# Fitting a minibinder to a CPBP family endopeptidase

The binder covers a helical, largely hydrophobic surface with a few polar and charged side chains. This surface belongs to a CPBP family intramembrane glutamic endopeptidase from Bacillaceae, and the sequence shown may be just one domain of it. All structures and binding effects here are computed, and none is measured.

Target sequence: MSVILFVPIYEEIIYRGIIQHGLTKRLGSLMGIILSSLLFGVIHDDYLVFGFIMGVAFGVVYHYKKALLVSIILHIFWNIIASF

Starting binder, with 91 residues and three helices: DSKKEWLRNIKLAIAIAKIFKKAAEKKEDTEDVEELLKLIEEDIELLEELAELEEENENGDPELDAKIIAKLIKVGKKAAKITKLIKKVFN

Backbone model:
Amino acid sequence: MSVILFVPIYEEIIYRGIIQHGLTKRLGSLMGIILSSLLFGVIHDDYLVFGFIMGVAFGVVYHYKKALLVSIILHIFWNIIASF
Amino acid sequence: DSKKEWLRNIKLAIAIAKIFKKAAEKKEDTEDVEELLKLIEEDIELLEELAELEEENENGDPELDAKIIAKLIKVGKKAAKITKLIKKVFN
């Protein structure tokens, strides 16, 4: 089994399930989405602006669906598209 | 309930980090693999400390909240380095 499949799962658990969730509890949902997405964009430094935008998209999905599975599927789908 | 979900997410992250560790241990011992293993162990420690701080912070103590926020940033930085190295080592 390819370890690469676990990468988007791990990233969503970390950035949405842990970071965004933890920041939302302490700073509110808007700051939770923005700050977790900024962190996601900055540390994936090849495409800072694009990384931030995708972080916001995943974060908004996580916020409204209250489900890591949905944001994970979106992230996996995006990674497949981006590899073309 | 929110606290239980958050702690579950931390445990899931640790479980996946251990999967990364086991896979990396099977790879040829290179500098990248050694760095990856070090980062994974540090990430697991950070995640365990994060769970402990959350359990201590029953009352929303601002000082504990500040420590949790700082550790969330460290967790995110470590995760990015790990995923970058995973893609390098396994691709």
């Amino acid at each position: 089994m390819s370890v690469i499949l676990f990468v988007p799962i791990y990233e969503e658990i970390i950035y949405r399930g842990i970071i965004q969730h933890g920041l939302t509890k302490r700073l509110g949902s808007l700051m939770g989405i923005i700050l977790s997405s900024l962190l996601f964009g900055v540390i994936h430094d090849d495409y800072l602006v694009f990384g931030f935008i995708m972080g916001v998209a995943f974060g908004v999905v996580y916020h409204y669906k209250k489900a890591l599975l949905v944001s994970i599927i979106l992230h996996i789908f995006w990674n497949i598209i981006a590899s073309f | 309930d929110s606290k239980k979900e958050w702690l579950r997410n931390i445990k899931l992250a640790i479980a996946i980090a251990k999967i990364f560790k086991k896979a990396a241990e099977k790879k040829e011992d290179t500098e990248d693999v050694e760095e990856l293993l070090k980062l994974i162990e540090e990430d697991i420690e950070l995640l365990e400390e994060l769970a402990e701080l959350e359990e201590e912070n029953e009352n929303g103590d601002p000082e504990l909240d500040a420590k949790i926020i700082a550790k969330l940033i460290k967790v995110g930085k470590k995760a990015a380095k790990i995923t970058k190295l995973i893609k390098k080592v396994f691709n």

Each candidate makes two swaps in the parent sequence, meaning the best design so far, and is compared with it.

## The binder's first and third helices

Problem 1. What do W6F and T83V do to binding?

Solution. They enhance predicted binding, and this candidate becomes the parent sequence. In helix 1, Phe6 keeps the tryptophan's contacts with target Ile18, His21 and Gly22 but gives up its hydrogen bond to the Ile18 backbone. In helix 3, Val83 still rests against target Val7, Tyr10 and Glu11, without the threonine's bond to Glu11. Binder Ser2 and Glu5 gain hydrogen bonds to target His21 and Tyr62, respectively. Nonpolar side chains may suit these sites better, though neither swap can take the credit alone.

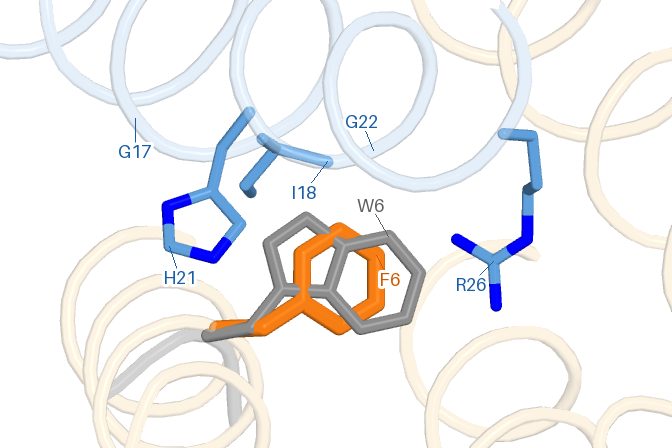
W6F beside target Ile18, His21 and Gly22, with the old side chain gray, the new one orange and target residues blue. Each close-up shows one of several predicted models, with close polar atoms joined by dashes; some don't hold up in repeat predictions, and the text doesn't count them.

Problem 2. Do G76M and V83H make the binder stickier?

Solution. No, it is predicted to be far less sticky, so the parent sequence stays. In helix 3, Gly76 makes a backbone hydrogen bond to target Tyr15. Methionine loses it while pressing against target Tyr15, Ile19, Leu39 and Ile43. Binder His83 bonds to target Glu11 but loses Tyr10, as does binder Ala79. Added bulk at either site may disturb how the helix sits.

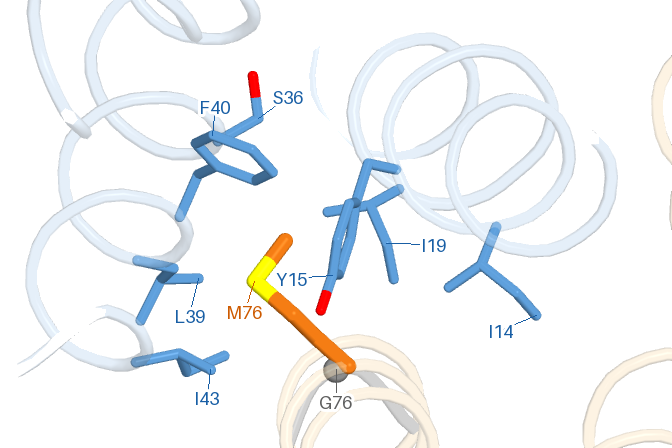
G76M among target Tyr15, Ile19, Leu39 and Ile43.

## Around the target's Tyr10

Problem 3. Do D43E and K77I reduce affinity for the target?

Solution. No, computed affinity stays about as it is, and neither swap is kept. In helix 2, Glu43 preserves the aspartate's hydrogen bond to target Tyr10, suggesting that either acid can reach it. In helix 3, Lys77 only grazes target Ile43, and isoleucine does little more, brushing Leu39 and Ile43.

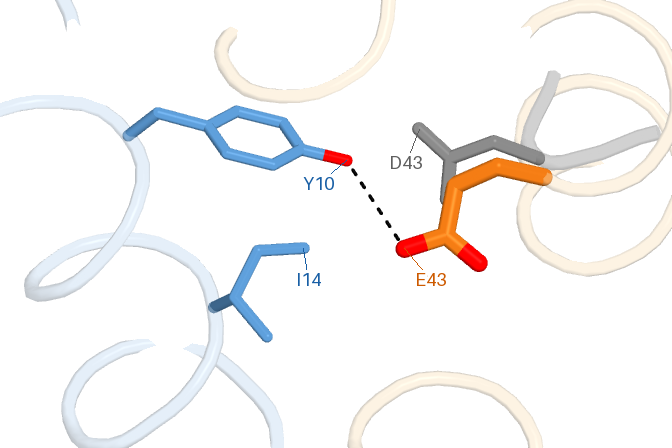
D43E beside target Tyr10 and Ile14.

Problem 4. How do K3S and D43E affect binding?

Solution. They leave predicted binding essentially unchanged, and the parent sequence stands. In helix 1, Ser3 forms a hydrogen bond to target Lys25, which the original lysine hardly reaches. Binder Glu43 again bonds to target Tyr10, but binder Ala79 and Val83 lose their packing against that ring. The gain and losses may offset each other.

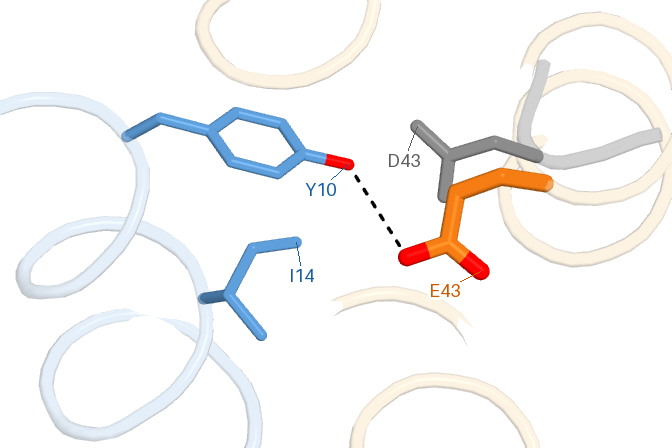
D43E with target Tyr10 and Ile14.

Problem 5. Is the binder stickier with D43E and V89I?

Solution. No, it is modelled as about equally sticky, so both swaps are dropped. Binder position 89, in helix 3, has no lasting target contact with either side chain. Glu43 keeps the binder's bond to target Tyr10. Elsewhere, binder Ile86 gains contact with target Val3, while binder Val83 loses target Tyr10.

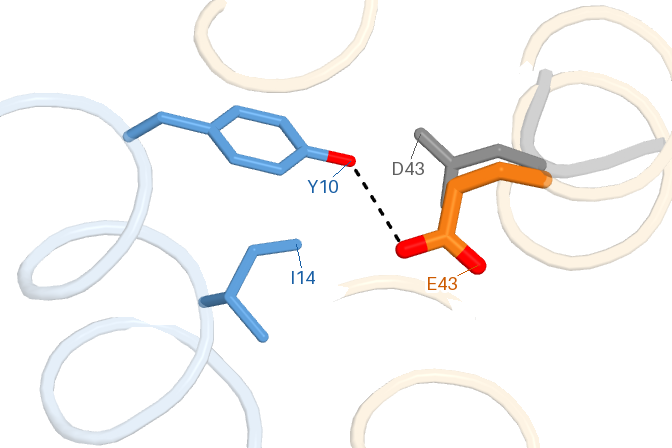
Target Tyr10 and Ile14 near the D43E swap.

Problem 6. Do I16V and D43E lower affinity?

Solution. No, expected affinity is much the same, and the parent sequence is retained. In helix 1, Val16 reaches target Phe6 and Tyr10 just as isoleucine does, so one carbon seems dispensable here. Binder Glu43 holds the usual bond to target Tyr10. With four different partner swaps, the longer acid shows no clear advantage.

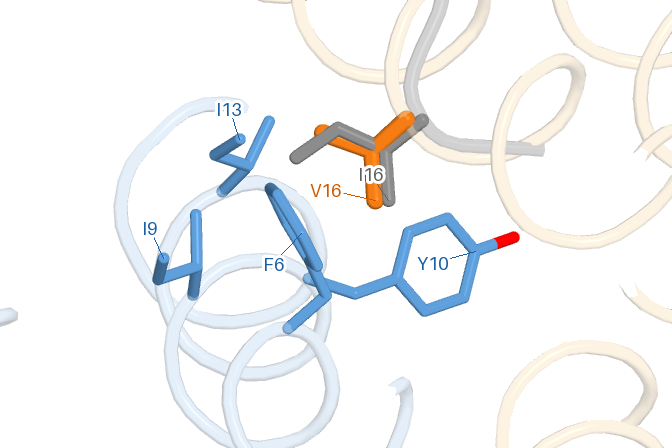
I16V beside target Phe6, Ile9, Tyr10 and Ile13.

## Along the target's hydrophobic face

Problem 7. What effect do I73F and V89I have on binding?

Solution. Predicted binding hardly changes, and neither swap carries forward. In helix 3, Ile73 only skims target Leu39, whereas phenylalanine settles against both Leu23 and Leu39. Binder position 89 still makes no steady contact. An aromatic ring is a reasonable partner for leucines, but the extra contact brings no evident benefit.

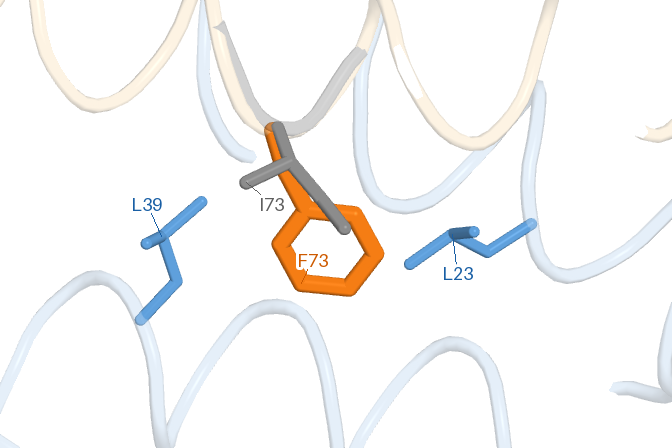
I73F beside target Leu23 and Leu39.

Problem 8. Do I16Y and I69D make the binder stickier?

Solution. No, it is predicted to be about as sticky, and the parent sequence stays. Binder Tyr16 adds target Ile9 and Ile13 to the isoleucine's contacts with Phe6 and Tyr10. In helix 3, Asp69 gives up target Leu23 and forms a salt bridge with target Arg26. Binder Glu54 and Asp65 lose their own bridges to that arginine, so the new acid may simply displace existing partners.

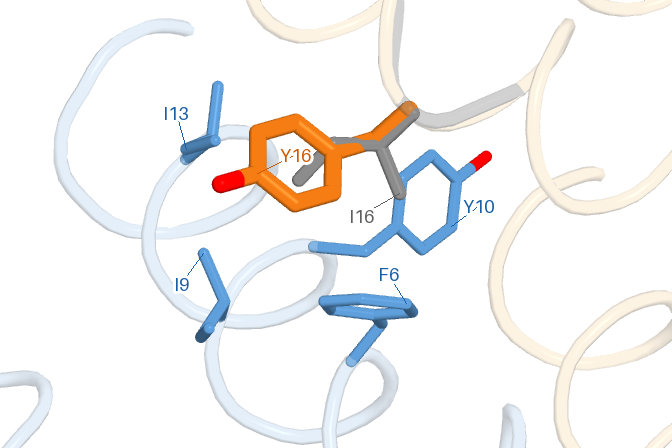
I16Y among target Phe6, Ile9, Tyr10 and Ile13.

Problem 9. Do L12E and I73V reduce affinity?

Solution. No, modelled affinity holds roughly level, and neither swap is adopted. In helix 1, Leu12 lies against target Ile13, which glutamate scarcely touches. Binder Val73, like isoleucine, only brushes target Leu39. Both contacts appear to be peripheral.

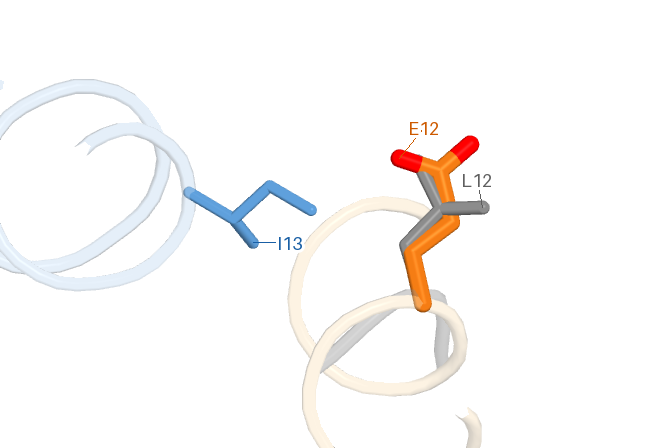
L12E beside target Ile13.

Problem 10. What do I16Q and I73F do to binding?

Solution. They leave computed binding about the same, so the parent sequence stands. Binder Gln16 keeps contact with target Tyr10 but loses Phe6, and binder Phe20 loses target Val7. Binder Phe73 again reaches target Leu23 and Leu39. Position 16 seems to tolerate a polar side chain, although the added ring could mask a cost.

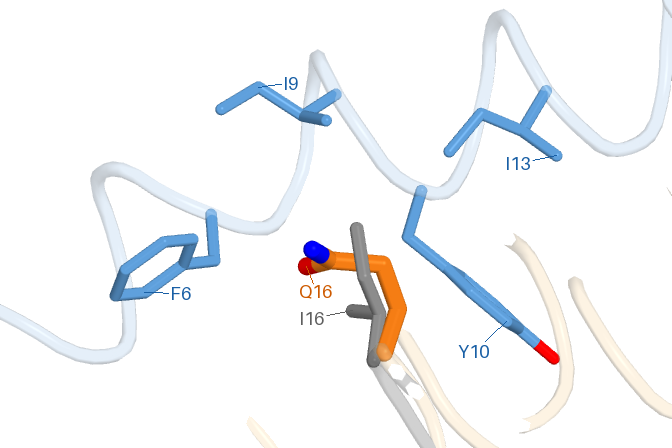
I16Q near target Phe6, Ile9, Tyr10 and Ile13.

Problem 11. Does the binder become stickier with G76L and V83N?

Solution. No, it is expected to be far less sticky, and both swaps are discarded. Like methionine, binder Leu76 contacts target Tyr15, Ile19, Leu39 and Ile43 while losing the backbone bond to Tyr15. Binder Asn83 keeps the valine's contacts and adds a hydrogen bond to target Glu11. Glycine may allow a close approach that larger residues block. However, both candidates that replace it also make position 83 polar, so the causes cannot be separated.

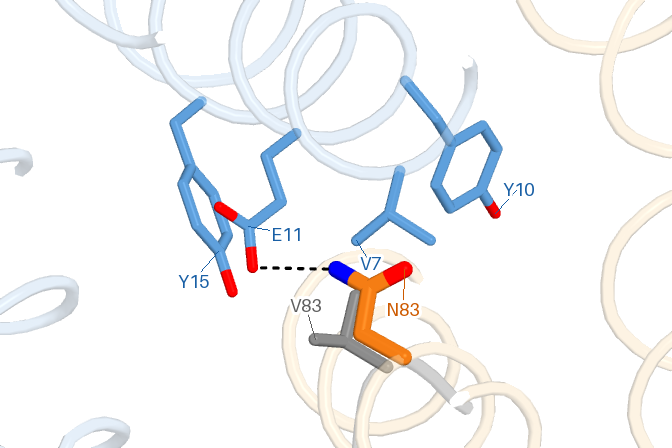
V83N among target Val7, Tyr10, Glu11 and Tyr15.

Problem 12. Do L12F and N91Q cost the binder affinity?

Solution. No, predicted affinity is about unchanged, and the parent sequence remains. Binder Phe12 covers target Ile13, as leucine does. At the binder's tail, Gln91 reaches target Ile4, where asparagine has no steady partner. A chain end is often mobile, which may limit the value of this contact.

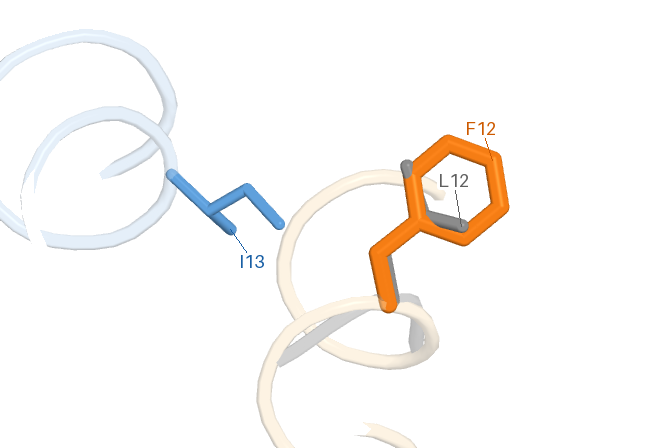
L12F beside target Ile13.

## Around the target's Ile18 and Lys25

Problem 13. How do N9F and L72Y affect binding?

Solution. They impair predicted binding and are not kept. In helix 1, Asn9 hydrogen-bonds to the backbone of target Gly17. Phenylalanine contacts target Gly17, Ile18 and Leu68 but cannot make that bond, and binder Ser2 and Glu5 lose interactions with target His21 and Tyr62. In helix 3, Tyr72 retains the leucine's contacts with target Ile18, Ile19, Gly22 and Leu23. The cost could come from the lost hydrogen bonds or from fitting a larger, more polar residue into that greasy patch.

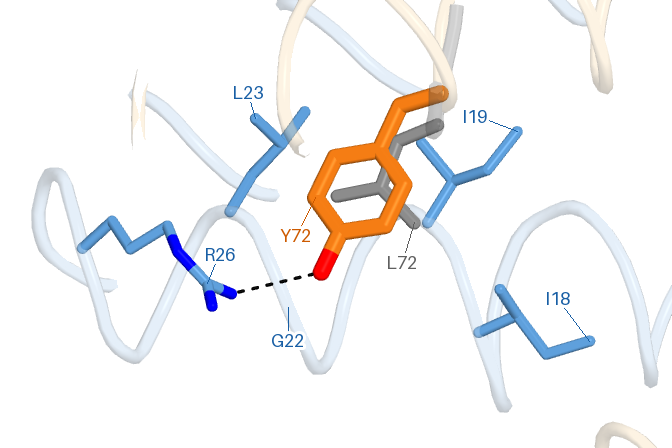
L72Y among target Ile18, Ile19, Gly22 and Leu23.

Problem 14. Do A13M and E54R make the binder stickier?

Solution. No, it is modelled as less sticky, so the parent sequence stays. In helix 2, Glu54 forms salt bridges with target Lys25 and Arg26, while arginine puts a positive charge beside them. In helix 1, Met13 presses on target Tyr10, Ile13, Ile14 and Ile18, which alanine only grazes, but binder Ile16 and Phe20 lose target Phe6 and Val7, respectively. Charge repulsion is a plausible cause, and crowding may contribute.

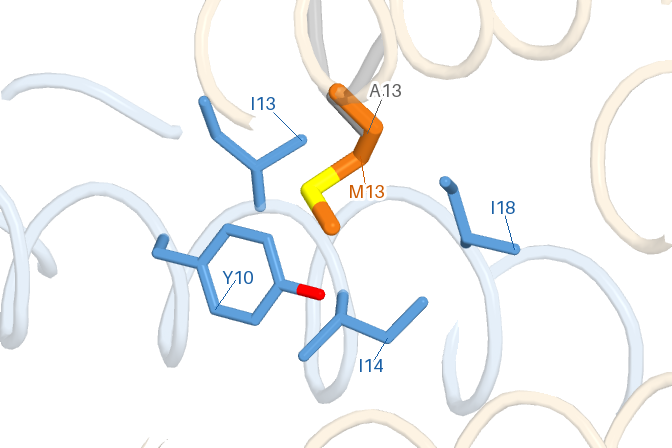
A13M among target Tyr10, Ile13, Ile14 and Ile18.

Problem 15. Do L50F and I86P reduce affinity?

Solution. Yes, they reduce computed affinity, and both are dropped. Phe50 in helix 2 and Pro86 in helix 3 firm up faint contacts with target Ile18 and Val3, respectively. Other contacts also form, but binder Ile19 loses target Phe6, and binder Phe20 loses target Val3 and Val7. Proline tends to distort helices and may cause this rearrangement, though the bulkier Phe50 could too.

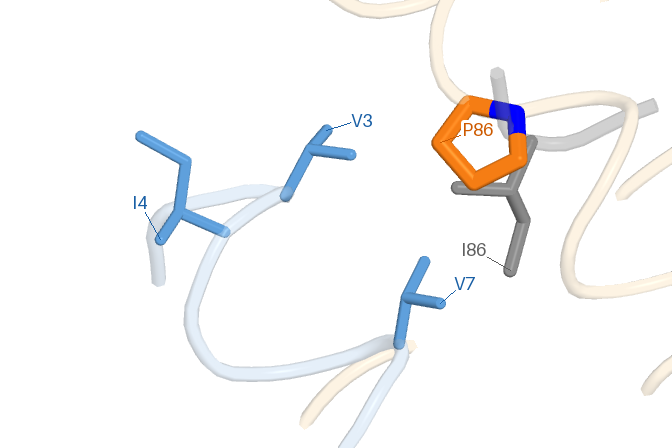
I86P near target Val3, Ile4 and Val7.

Problem 16. What do D1S and I10T do to binding?

Solution. They enhance predicted binding, and this candidate becomes the parent sequence. The binder's first residue has no steady target contact as either aspartate or serine. In helix 1, the smaller, more polar Thr10 rests on target Ile18, as isoleucine does. The contacts do not explain the gain.

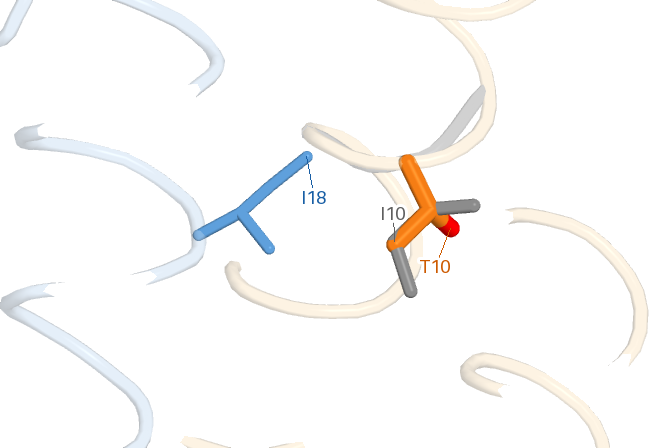
I10T beside target Ile18.

Problem 17. Is the binder stickier with K3S and I73F?

Solution. No, it is predicted to be about as sticky as the new parent sequence, and neither swap is kept. Binder Ser3 bonds to target Lys25, where lysine makes no steady contact. Binder Phe73 trades a light touch on target Leu39 for packing against Leu23. Once again, extra contacts at these positions seem to add little.

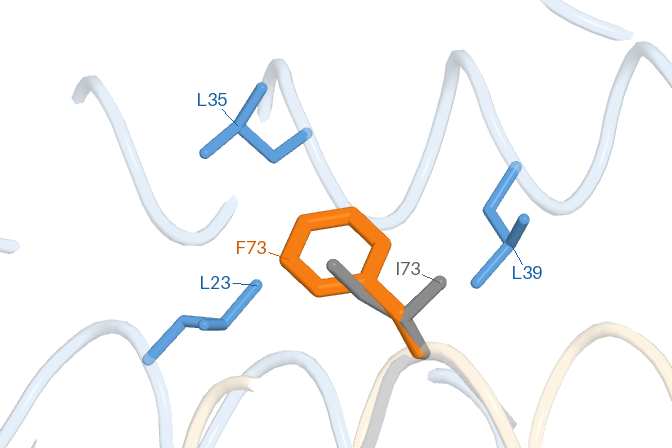
I73F near target Leu23, Leu35 and Leu39.

## The whole interface

The best design is candidate 16, which carries D1S, W6F, I10T and T83V. It is predicted to bind far better than the starting binder, and its interface is modelled with confidence.

Final sequence: SSKKEFLRNTKLAIAIAKIFKKAAEKKEDTEDVEELLKLIEEDIELLEELAELEEENENGDPELDAKIIAKLIKVGKKAAKIVKLIKKVFN

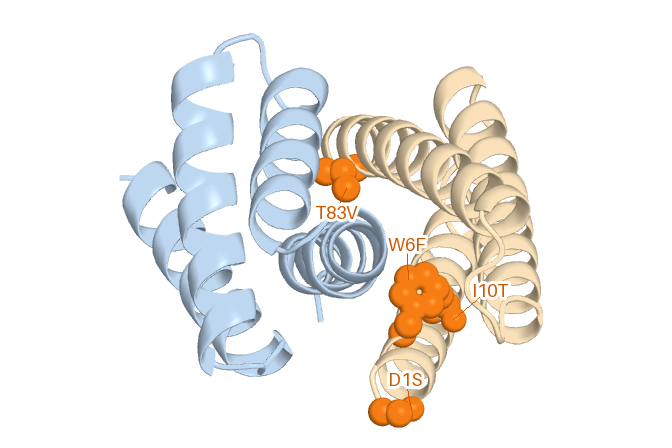
The final complex, with the target pale blue, the binder pale orange and side chains that differ from the start as orange spheres.

The predictions favor a nonpolar binder face with well-placed polar anchors. Binder Phe6 and Leu72 cover the patch around target Ile18 and Gly22, while binder Phe20, Ala79 and Val83 gather around target Tyr10. Ser1 and Thr10 in the binder are favored as a pair, for reasons that remain unclear.

The favored anchors are binder Asn9 for the target's Gly17 backbone, binder Gly76 for target Tyr15, and either acid at binder position 43 for target Tyr10. Acids at binder positions 54 and 65 complement the positive patch at target Lys25 and Arg26. Binder positions 3, 12, 16, 73 and 89 accept the alternatives tried without clear predicted gain.

The predictions weigh most heavily against bulk at binder position 76 combined with a polar residue at 83. They also disfavor aromatic rings at 9 and 72, methionine at 13 with a positive charge at 54, and phenylalanine at 50 with proline at 86. Each warning applies to a pair of swaps, and each pair adds some contacts while sacrificing others, so the predictions favor preserving the existing anchors and fit over simply touching more of the target.